# Mutations in a minibinder against an HMA domain-containing protein

The target was an HMA domain-containing protein from Xanthomonadales.

Target sequence: MKSILSAATLLATLAVSGGVGAQGLVHARQVIFGMDCAPCAYGVEKGLKRLPGVQSVTVSLNDGYTEVALAPDSGTSLADIRQVIRHSGFTPKDAQVQLEGALQLSPQPHLTTPKGVYALQFGAAGAPAAPLQGRTVAIYGSVASDSTAVRVTRVDPIGSPKS

Starting binder sequence: GPDRPLTPDDYEDMFIFRLQIVFRRMMIRELQILLRILRILLEEAERSGDRELARILREEIRDAKEDIEQLEERIERNKRVFKERFGIND

The two are predicted to dock like this:
């Protein structure tokens, strides 16, 4: 009885086998509006260091941004980083991100990660991504201040695909 | 408002919020001192008929006032976020 071998069970297994390093957010450079004092930067740094799996935090008071590097399987998302910034009293603006996950181009381009799905927006050069359908990839791109969608600038494969 | 127990991290964050206000008030005080100096220099430039210096000083006075207004707005935003996050413990 391979009846319902269950597509659900198989789908869950395939999702789990999304590959080594498919961790979601790897690095973010997040622009911050409203940081104009040393305690401002300290508060942001402190709040970000409390997030799971943060390997390093740099806060630039003069340039108004933070850079966050994350360990594999940290579970921390860009939304978590942005919420820390809001809770510190500031306004998160645009971000540059590096993500890892399973690339799916249909029905709409997206990246599947352990913490959720990121909608992807490709420019006219979407063709470079077509051979990577279904693979674990690194995505580099920007995320507008009021968006969760990633405007993709670069896609790199991760590891050797088996299927 | 917050109807949850505050943690040690919450109290430390509350202290950091207060430091932000203190630092911005110090920055405002420095700008107010600068404004006093600029106004004295402007009166002298006007008395001496130095129109170009007077024009420059008026621009600097305007810029300093704008900086103070921005700092005051950021203090008020800081107080709003503080209330939303820590509020009155009802």
């Amino acid at each position: 009885m391979k009846s319902i071998l269950s597509a659900a069970t198989l789908l869950a297994t395939l999702a789990v086998s999304g590959g080594v390093g498919a961790q979601g957010l790897v690095h973010a450079r997040q622009v911050i509006f409203g940081m104009d004092c040393a305690p401002c930067a300290y508060g942001v740094e402190k709040g970000l260091k409390r997030l799971p799996g943060v390997q390093s935090v740099t806060v630039s008071l003069n340039d108004g941004y933070t850079e966050v590097a994350l360990a594999p399987d940290s579970g921390t998302s860009l939304a978590d980083i942005r919420q820390v910034i809001r809770h510190s009293g500031f306004t998160p603006k645009d971000a540059q991100v590096q993500l890892e996950g399973a690339l799916q181009l249909s029905p709409q381009p997206h990246l599947t990660t352990p913490k959720g799905v990121y909608a992807l927006q490709f420019g006219a050069a979407g063709a470079p991504a077509a051979p990577l359908q279904g693979r674990t990839v690194a995505i580099y791109g920007s995320v507008a201040s009021d968006s969760t969608a990633v405007r993709v600038t670069r896609v790199d494969p991760i590891g050797s695909p088996k299927s | 408002g917050p109807d949850r127990p505050l943690t040690p991290d919450d109290y430390e964050d509350m202290f950091i919020f207060r430091l932000q206000i203190v630092f911005r008030r110090m920055m405002i005080r420095e700008l107010q001192i600068l404004l006093r100096i600029l106004r004295i220099l402007l009166e002298e430039a006007e008395r001496s008929g130095d129109r170009e210096l007077a024009r420059i000083l008026r621009e600097e006075i305007r810029d300093a006032k704008e900086d103070i207004e921005q700092l005051e707005e950021r203090i008020e935003r800081n107080k709003r976020v503080f209330k939303e996050r820590f509020g009155i413990n009802d």

Every structure and binding outcome described here was predicted by computation, and none was measured.

## Round 1: E12K/R24L

In the binder's first helix, E12 formed a salt bridge with target K46, while R24 paired with target D36 and hydrogen-bonded to the backbone of G34. With E12K/R24L in place, the target was predicted to be engaged far worse than by the starting sequence, which remained the working design.

The variant had no reliable bound structure. Lysine would face a like charge, and leucine could make neither polar interaction of R24, so either mutation could have caused the loss.

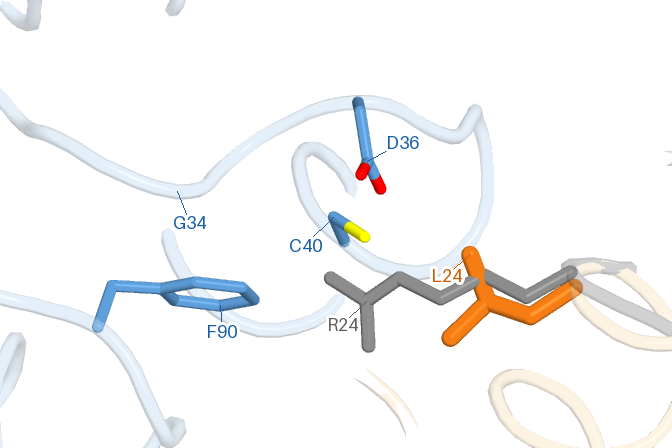
R24L, laid onto the earlier design's pose near target G34 and D36, with the old side chain in gray, the new one in orange and target residues in blue. These views use one predicted model apiece and draw its polar contacts as dashes; only those that persist from model to model count as bonds in the text.

## Round 2: E12Q/R24Q

The same binder residues, the partners of target K46 and D36, both became glutamine. Against the working design, E12Q/R24Q was predicted to give a far poorer binder, and it was discarded.

No dependable binding mode emerged. Glutamine can hydrogen-bond and introduces no repulsion, which suggests that polarity alone could not replace the charged side chain at one or both positions.

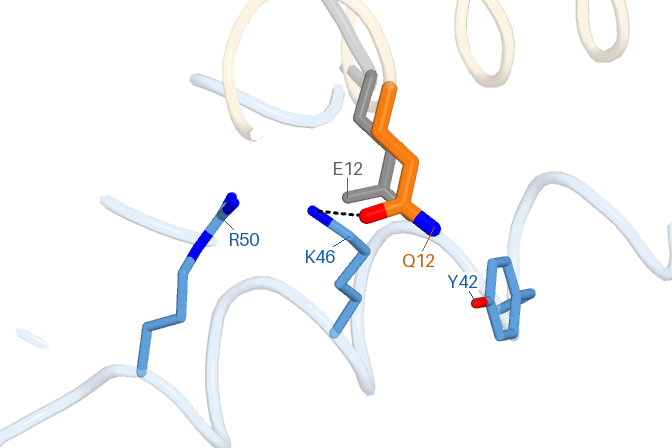
E12Q with target Y42, K46 and R50.

## Round 3: D13N

Binder D13, on the first helix, formed a salt bridge with target R50. In terms of predicted binding, D13N was a step backward from the working design and was not kept.

The new contacts could not be assigned. Because asparagine is nearly the same size as aspartate, the likeliest cause was the missing negative charge opposite R50.

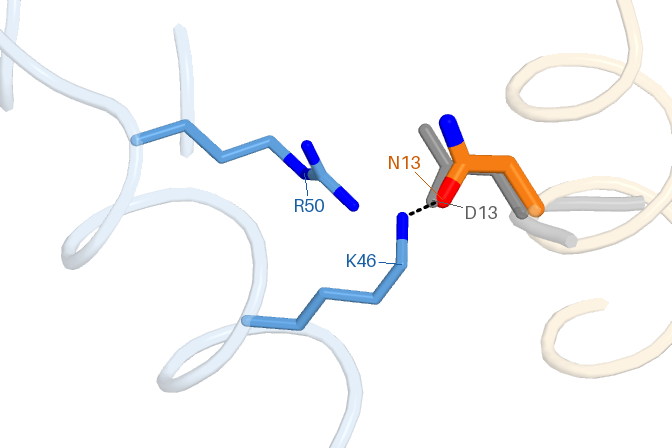
D13N with target K46 and R50.

## Round 4: R85M

On the binder's second helix, R85 lay against target H87 and hydrogen-bonded to its backbone, but also sat near the like charge of target R50. Incorporating R85M was predicted to reduce affinity sharply, so arginine stayed.

The binder could not be placed with any certainty. Methionine would relieve the repulsion but cannot donate a side-chain hydrogen bond, and the hold on H87 may have been worth more than that relief.

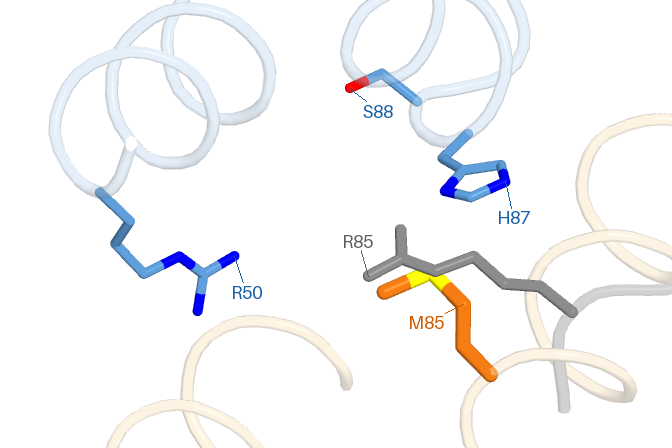
R85M with target R50, H87 and S88.

## Round 5: F17Y

Binder F17, on the first helix, rested against target S88. With F17Y in place, modelled engagement of the target was worse than for the working design, which kept its phenylalanine.

Y17 made no lasting contact with the target. Binder Q20 gained a hydrogen bond to the backbone of target P39, while binder E12 lost its close packing with target K46. The added hydroxyl may have made the ring too long or too polar to settle beside S88.

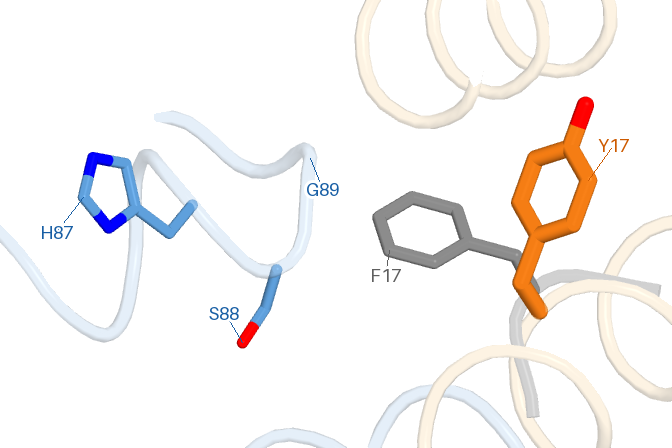
F17Y with target H87, S88 and G89.

## Round 6: I16S/Q20M

Along the binder's first helix, I16 covered target Y42 and G43, and Q20 lay against target C37, P39 and C40. Relative to the working design, I16S/Q20M was expected to make a poorer binder, and the pair was set aside.

The bound arrangement was too uncertain to interpret. One mutation removed nonpolar bulk and the other replaced an amide with a thioether, and this round alone could not separate their effects.

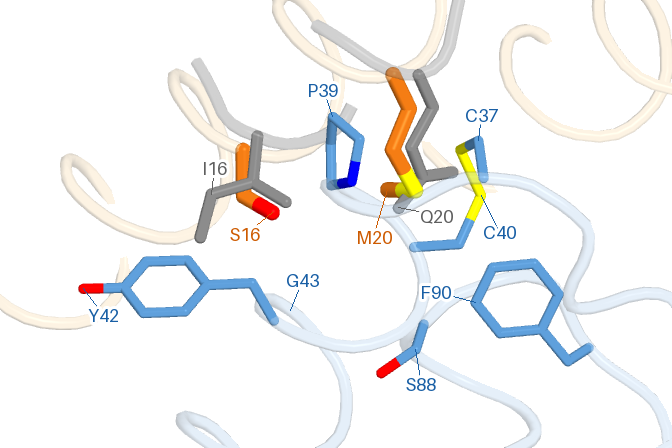
I16S and Q20M with target C37, P39, C40, Y42 and G43.

## Round 7: F17H

Binder F17, the neighbour of target S88, was next changed to histidine. For predicted binding, F17H was a setback from the working design and was dropped.

Like tyrosine, histidine failed to stay in contact with the target, and binder Q20 again gained a hydrogen bond to the backbone of target P39. Since a larger and a smaller ring both fared worse, their shared polarity is a better explanation than size.

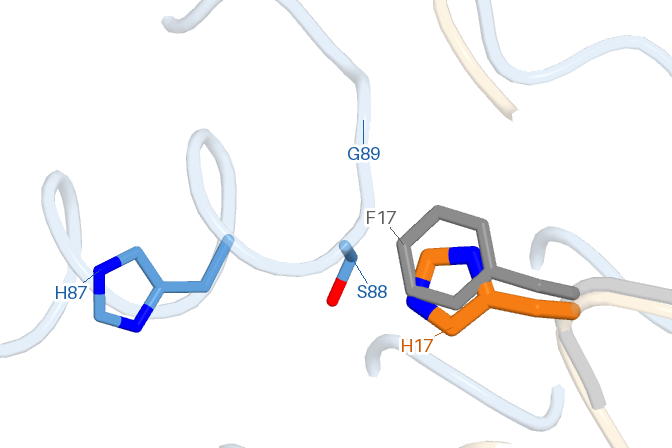
F17H with target H87, S88 and G89.

## Round 8: E12R

Binder E12, which lay along target K46 and formed a salt bridge with it, became arginine. Incorporating E12R was computed to lower affinity greatly, and the working design stood.

No trustworthy complex was obtained. The mutation presumably turned attraction into repulsion near target K46 and R50. It showed that a change at position 12 sufficed for a large predicted loss, leaving the part played by binder R24 in the earlier pairs unresolved.

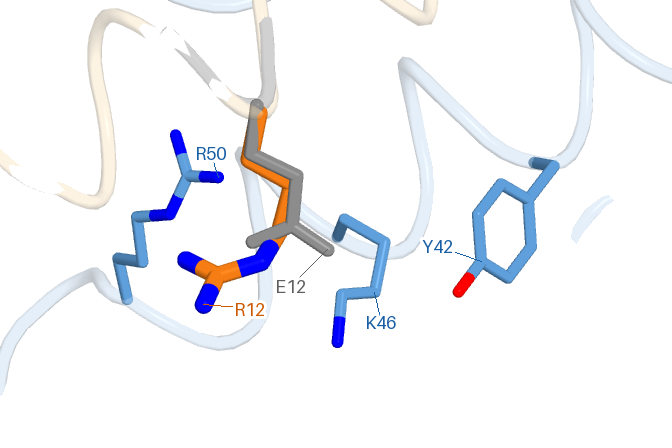
E12R with target Y42, K46 and R50.

## Round 9: Q20M

Binder Q20, in contact with target C37, P39 and C40, became methionine without any accompanying change. With Q20M in place, the target was predicted to be engaged better, and this variant became the working design.

M20 kept those contacts and also reached target F90, although binder E12 lost its packing against target K46. A flexible, nonpolar side chain probably suited this patch of cysteine, proline and phenylalanine better than an amide did. The result also traced the loss in round 6 to I16S, plausibly because serine was too small and polar to cover target Y42 and G43.

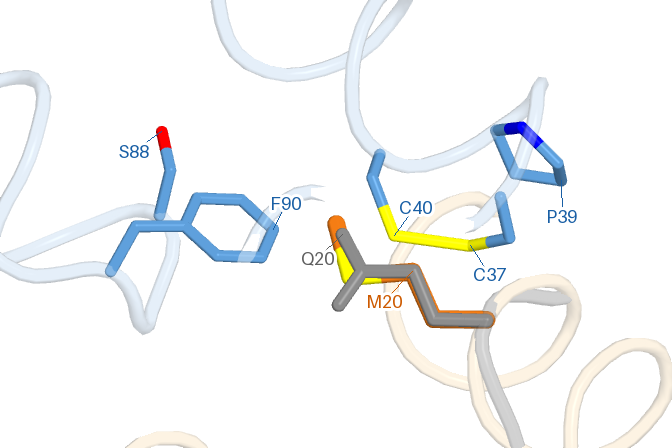
Q20M with target C37, P39, C40 and F90.

## Round 10: F23L/M27L

Farther along the binder's first helix, F23 leaned on target P39, and M27 only grazed target D36 and C37. Against the working design, F23L/M27L was predicted to leave a much weaker binder, and neither mutation was retained.

The modelling gave no reliable placement. Aromatic rings pack well against proline, making the loss of F23 the more obvious suspect, but neither change was tested alone.

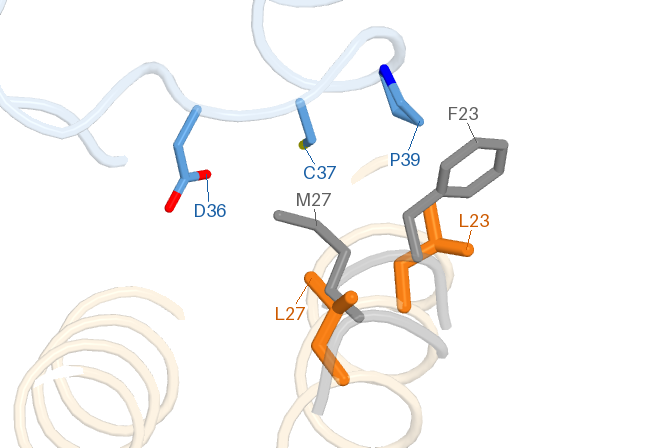
F23L and M27L with target D36, C37 and P39.

## Round 11: R74H/R77Q

On the binder's second helix, R74 touched target G34 and formed a salt bridge with D36, while R77 hydrogen-bonded to the backbone of target G89. In terms of predicted binding, R74H/R77Q was neither a clear gain nor a clear loss, and the working design kept both arginines.

H74 hydrogen-bonded to target D36, and Q77 only brushed G89. The new bond may have compensated for the salt bridge, or the original contacts may have contributed little.

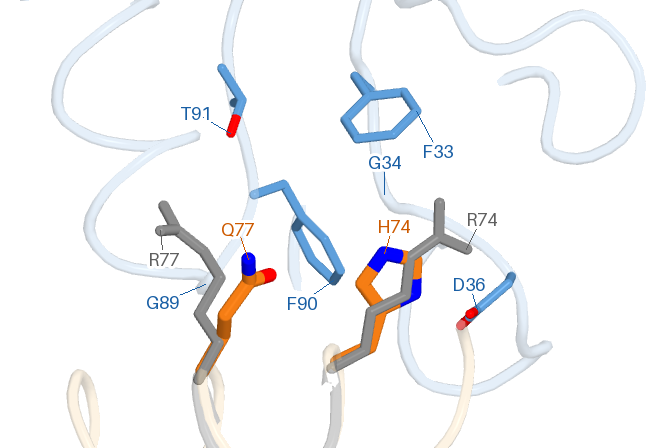
R74H and R77Q with target G34, D36, G89 and F90.

## Round 12: L19Y/R85Y

Binder L19, on the first helix, sat against target P39, and R85, on the second, held the backbone of target H87. Introducing L19Y/R85Y was expected to cut affinity severely, so the pair was rejected.

No credible bound structure was available for inspection. Tyrosine at position 19 may have crowded P39, but the earlier R85M result suggests that removing the arginine could have been enough.

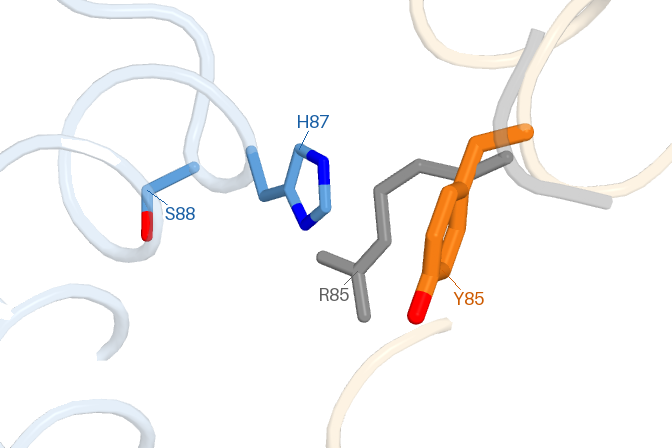
R85Y, laid onto the earlier design's pose, with target H87 and S88.

## Round 13: E72Q

Binder E72, on the second helix, had no persistent contact with the target. With E72Q in place, the target was predicted to be engaged about as well as by the working design, and the mutation was not carried forward.

Q72 likewise found no partner. Unlike the charge on binder D13, this one apparently lay too far from the target to matter.

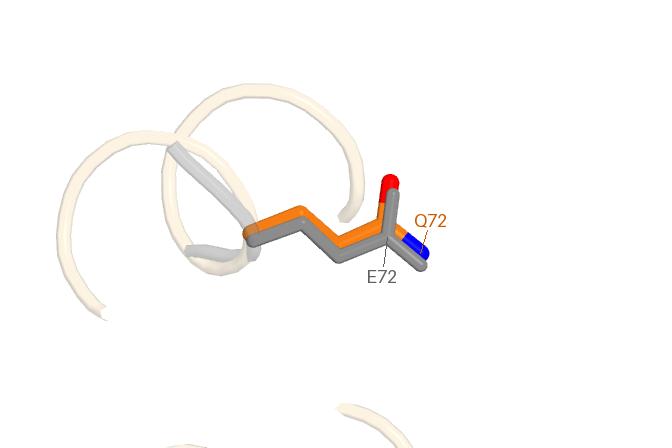
E72Q, with no target residue close enough to be drawn.

## Round 14: D9W/R24Y

In the binder's first helix, D9 lay against target R50 in a salt bridge, and R24 bonded to target D36 and the backbone of G34. Compared with the working design, D9W/R24Y was predicted to yield a far poorer binder and was abandoned.

The variant's contacts could not be established. Both mutations exchanged a charged partner for a bulky aromatic group, so lost attraction, crowding or both may have been responsible. Every pair that altered R24 fared far worse, although none isolated it.

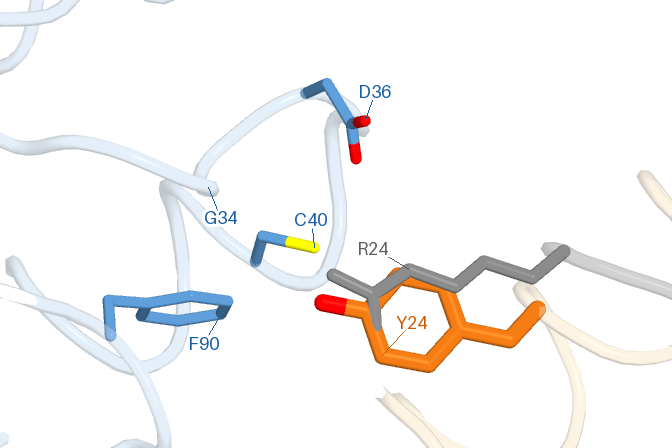
R24Y with target G34, D36, C40 and F90.

## Round 15: I21R/E69R

Neither I21, on the binder's first helix, nor E69, on its second, touched the target consistently. In terms of predicted binding, I21R/E69R was an improvement, and the variant became the working design.

Neither arginine made a stable contact with the target, so direct interactions did not explain the gain. An effect on the binder's helices or overall charge was possible, and neither mutation could be credited alone.

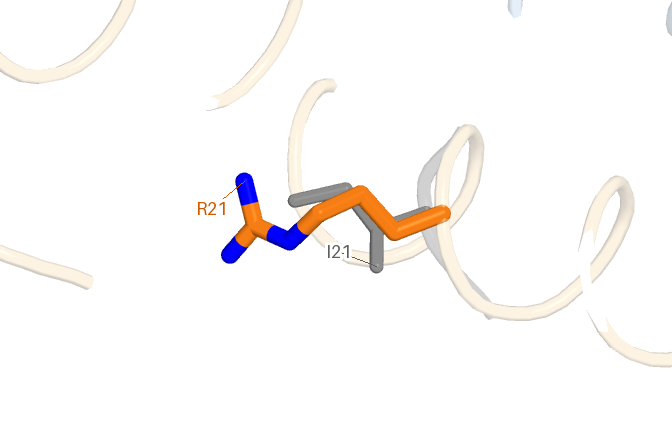
I21R, with no target residue near enough to be shown.

## The design carrying Q20M/I21R/E69R

The best design overall carried Q20M/I21R/E69R and was predicted to bind far better than the starting sequence.

Final binder sequence: GPDRPLTPDDYEDMFIFRLMRVFRRMMIRELQILLRILRILLEEAERSGDRELARILREEIRDAKEDIRQLEERIERNKRVFKERFGIND

Its modelled interface was well defined and preserved most of the original contacts. Binder M20 reached target F90, and binder E12 lay against target K46 while forming salt bridges with both K46 and R50.

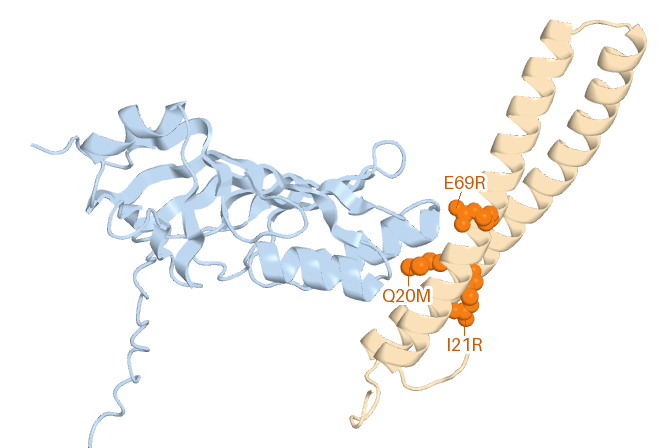
The whole final complex, with the target in pale blue, the binder in pale orange and the side chains that differ from the start as orange spheres.

## What the predictions favor in a binder

The predictions favor acidic side chains at binder positions 9, 12 and 13, facing target K46 and R50. Reversing the charge at 12 or neutralizing it at 13 was costly, whereas the evidence for 9 came only from a paired mutation.

At the centre, they favor nonpolar side chains: isoleucine at 16 over target Y42 and G43, phenylalanine at 17 beside target S88, and methionine at 20 against target C37, P39, C40 and F90. Serine at 16 and polar rings at 17 are best avoided. Binder L19 and F23, both on target P39, appear worth keeping, though neither was changed alone.

Around this core, they favor arginine at 85 for the backbone of target H87 and, less certainly, at 24 for target G34 and D36. Binder positions 74 and 77 tolerated histidine and glutamine together, and 72 tolerated glutamine. Arginines at 21 and 69 were favored as a pair, for reasons the contacts did not reveal.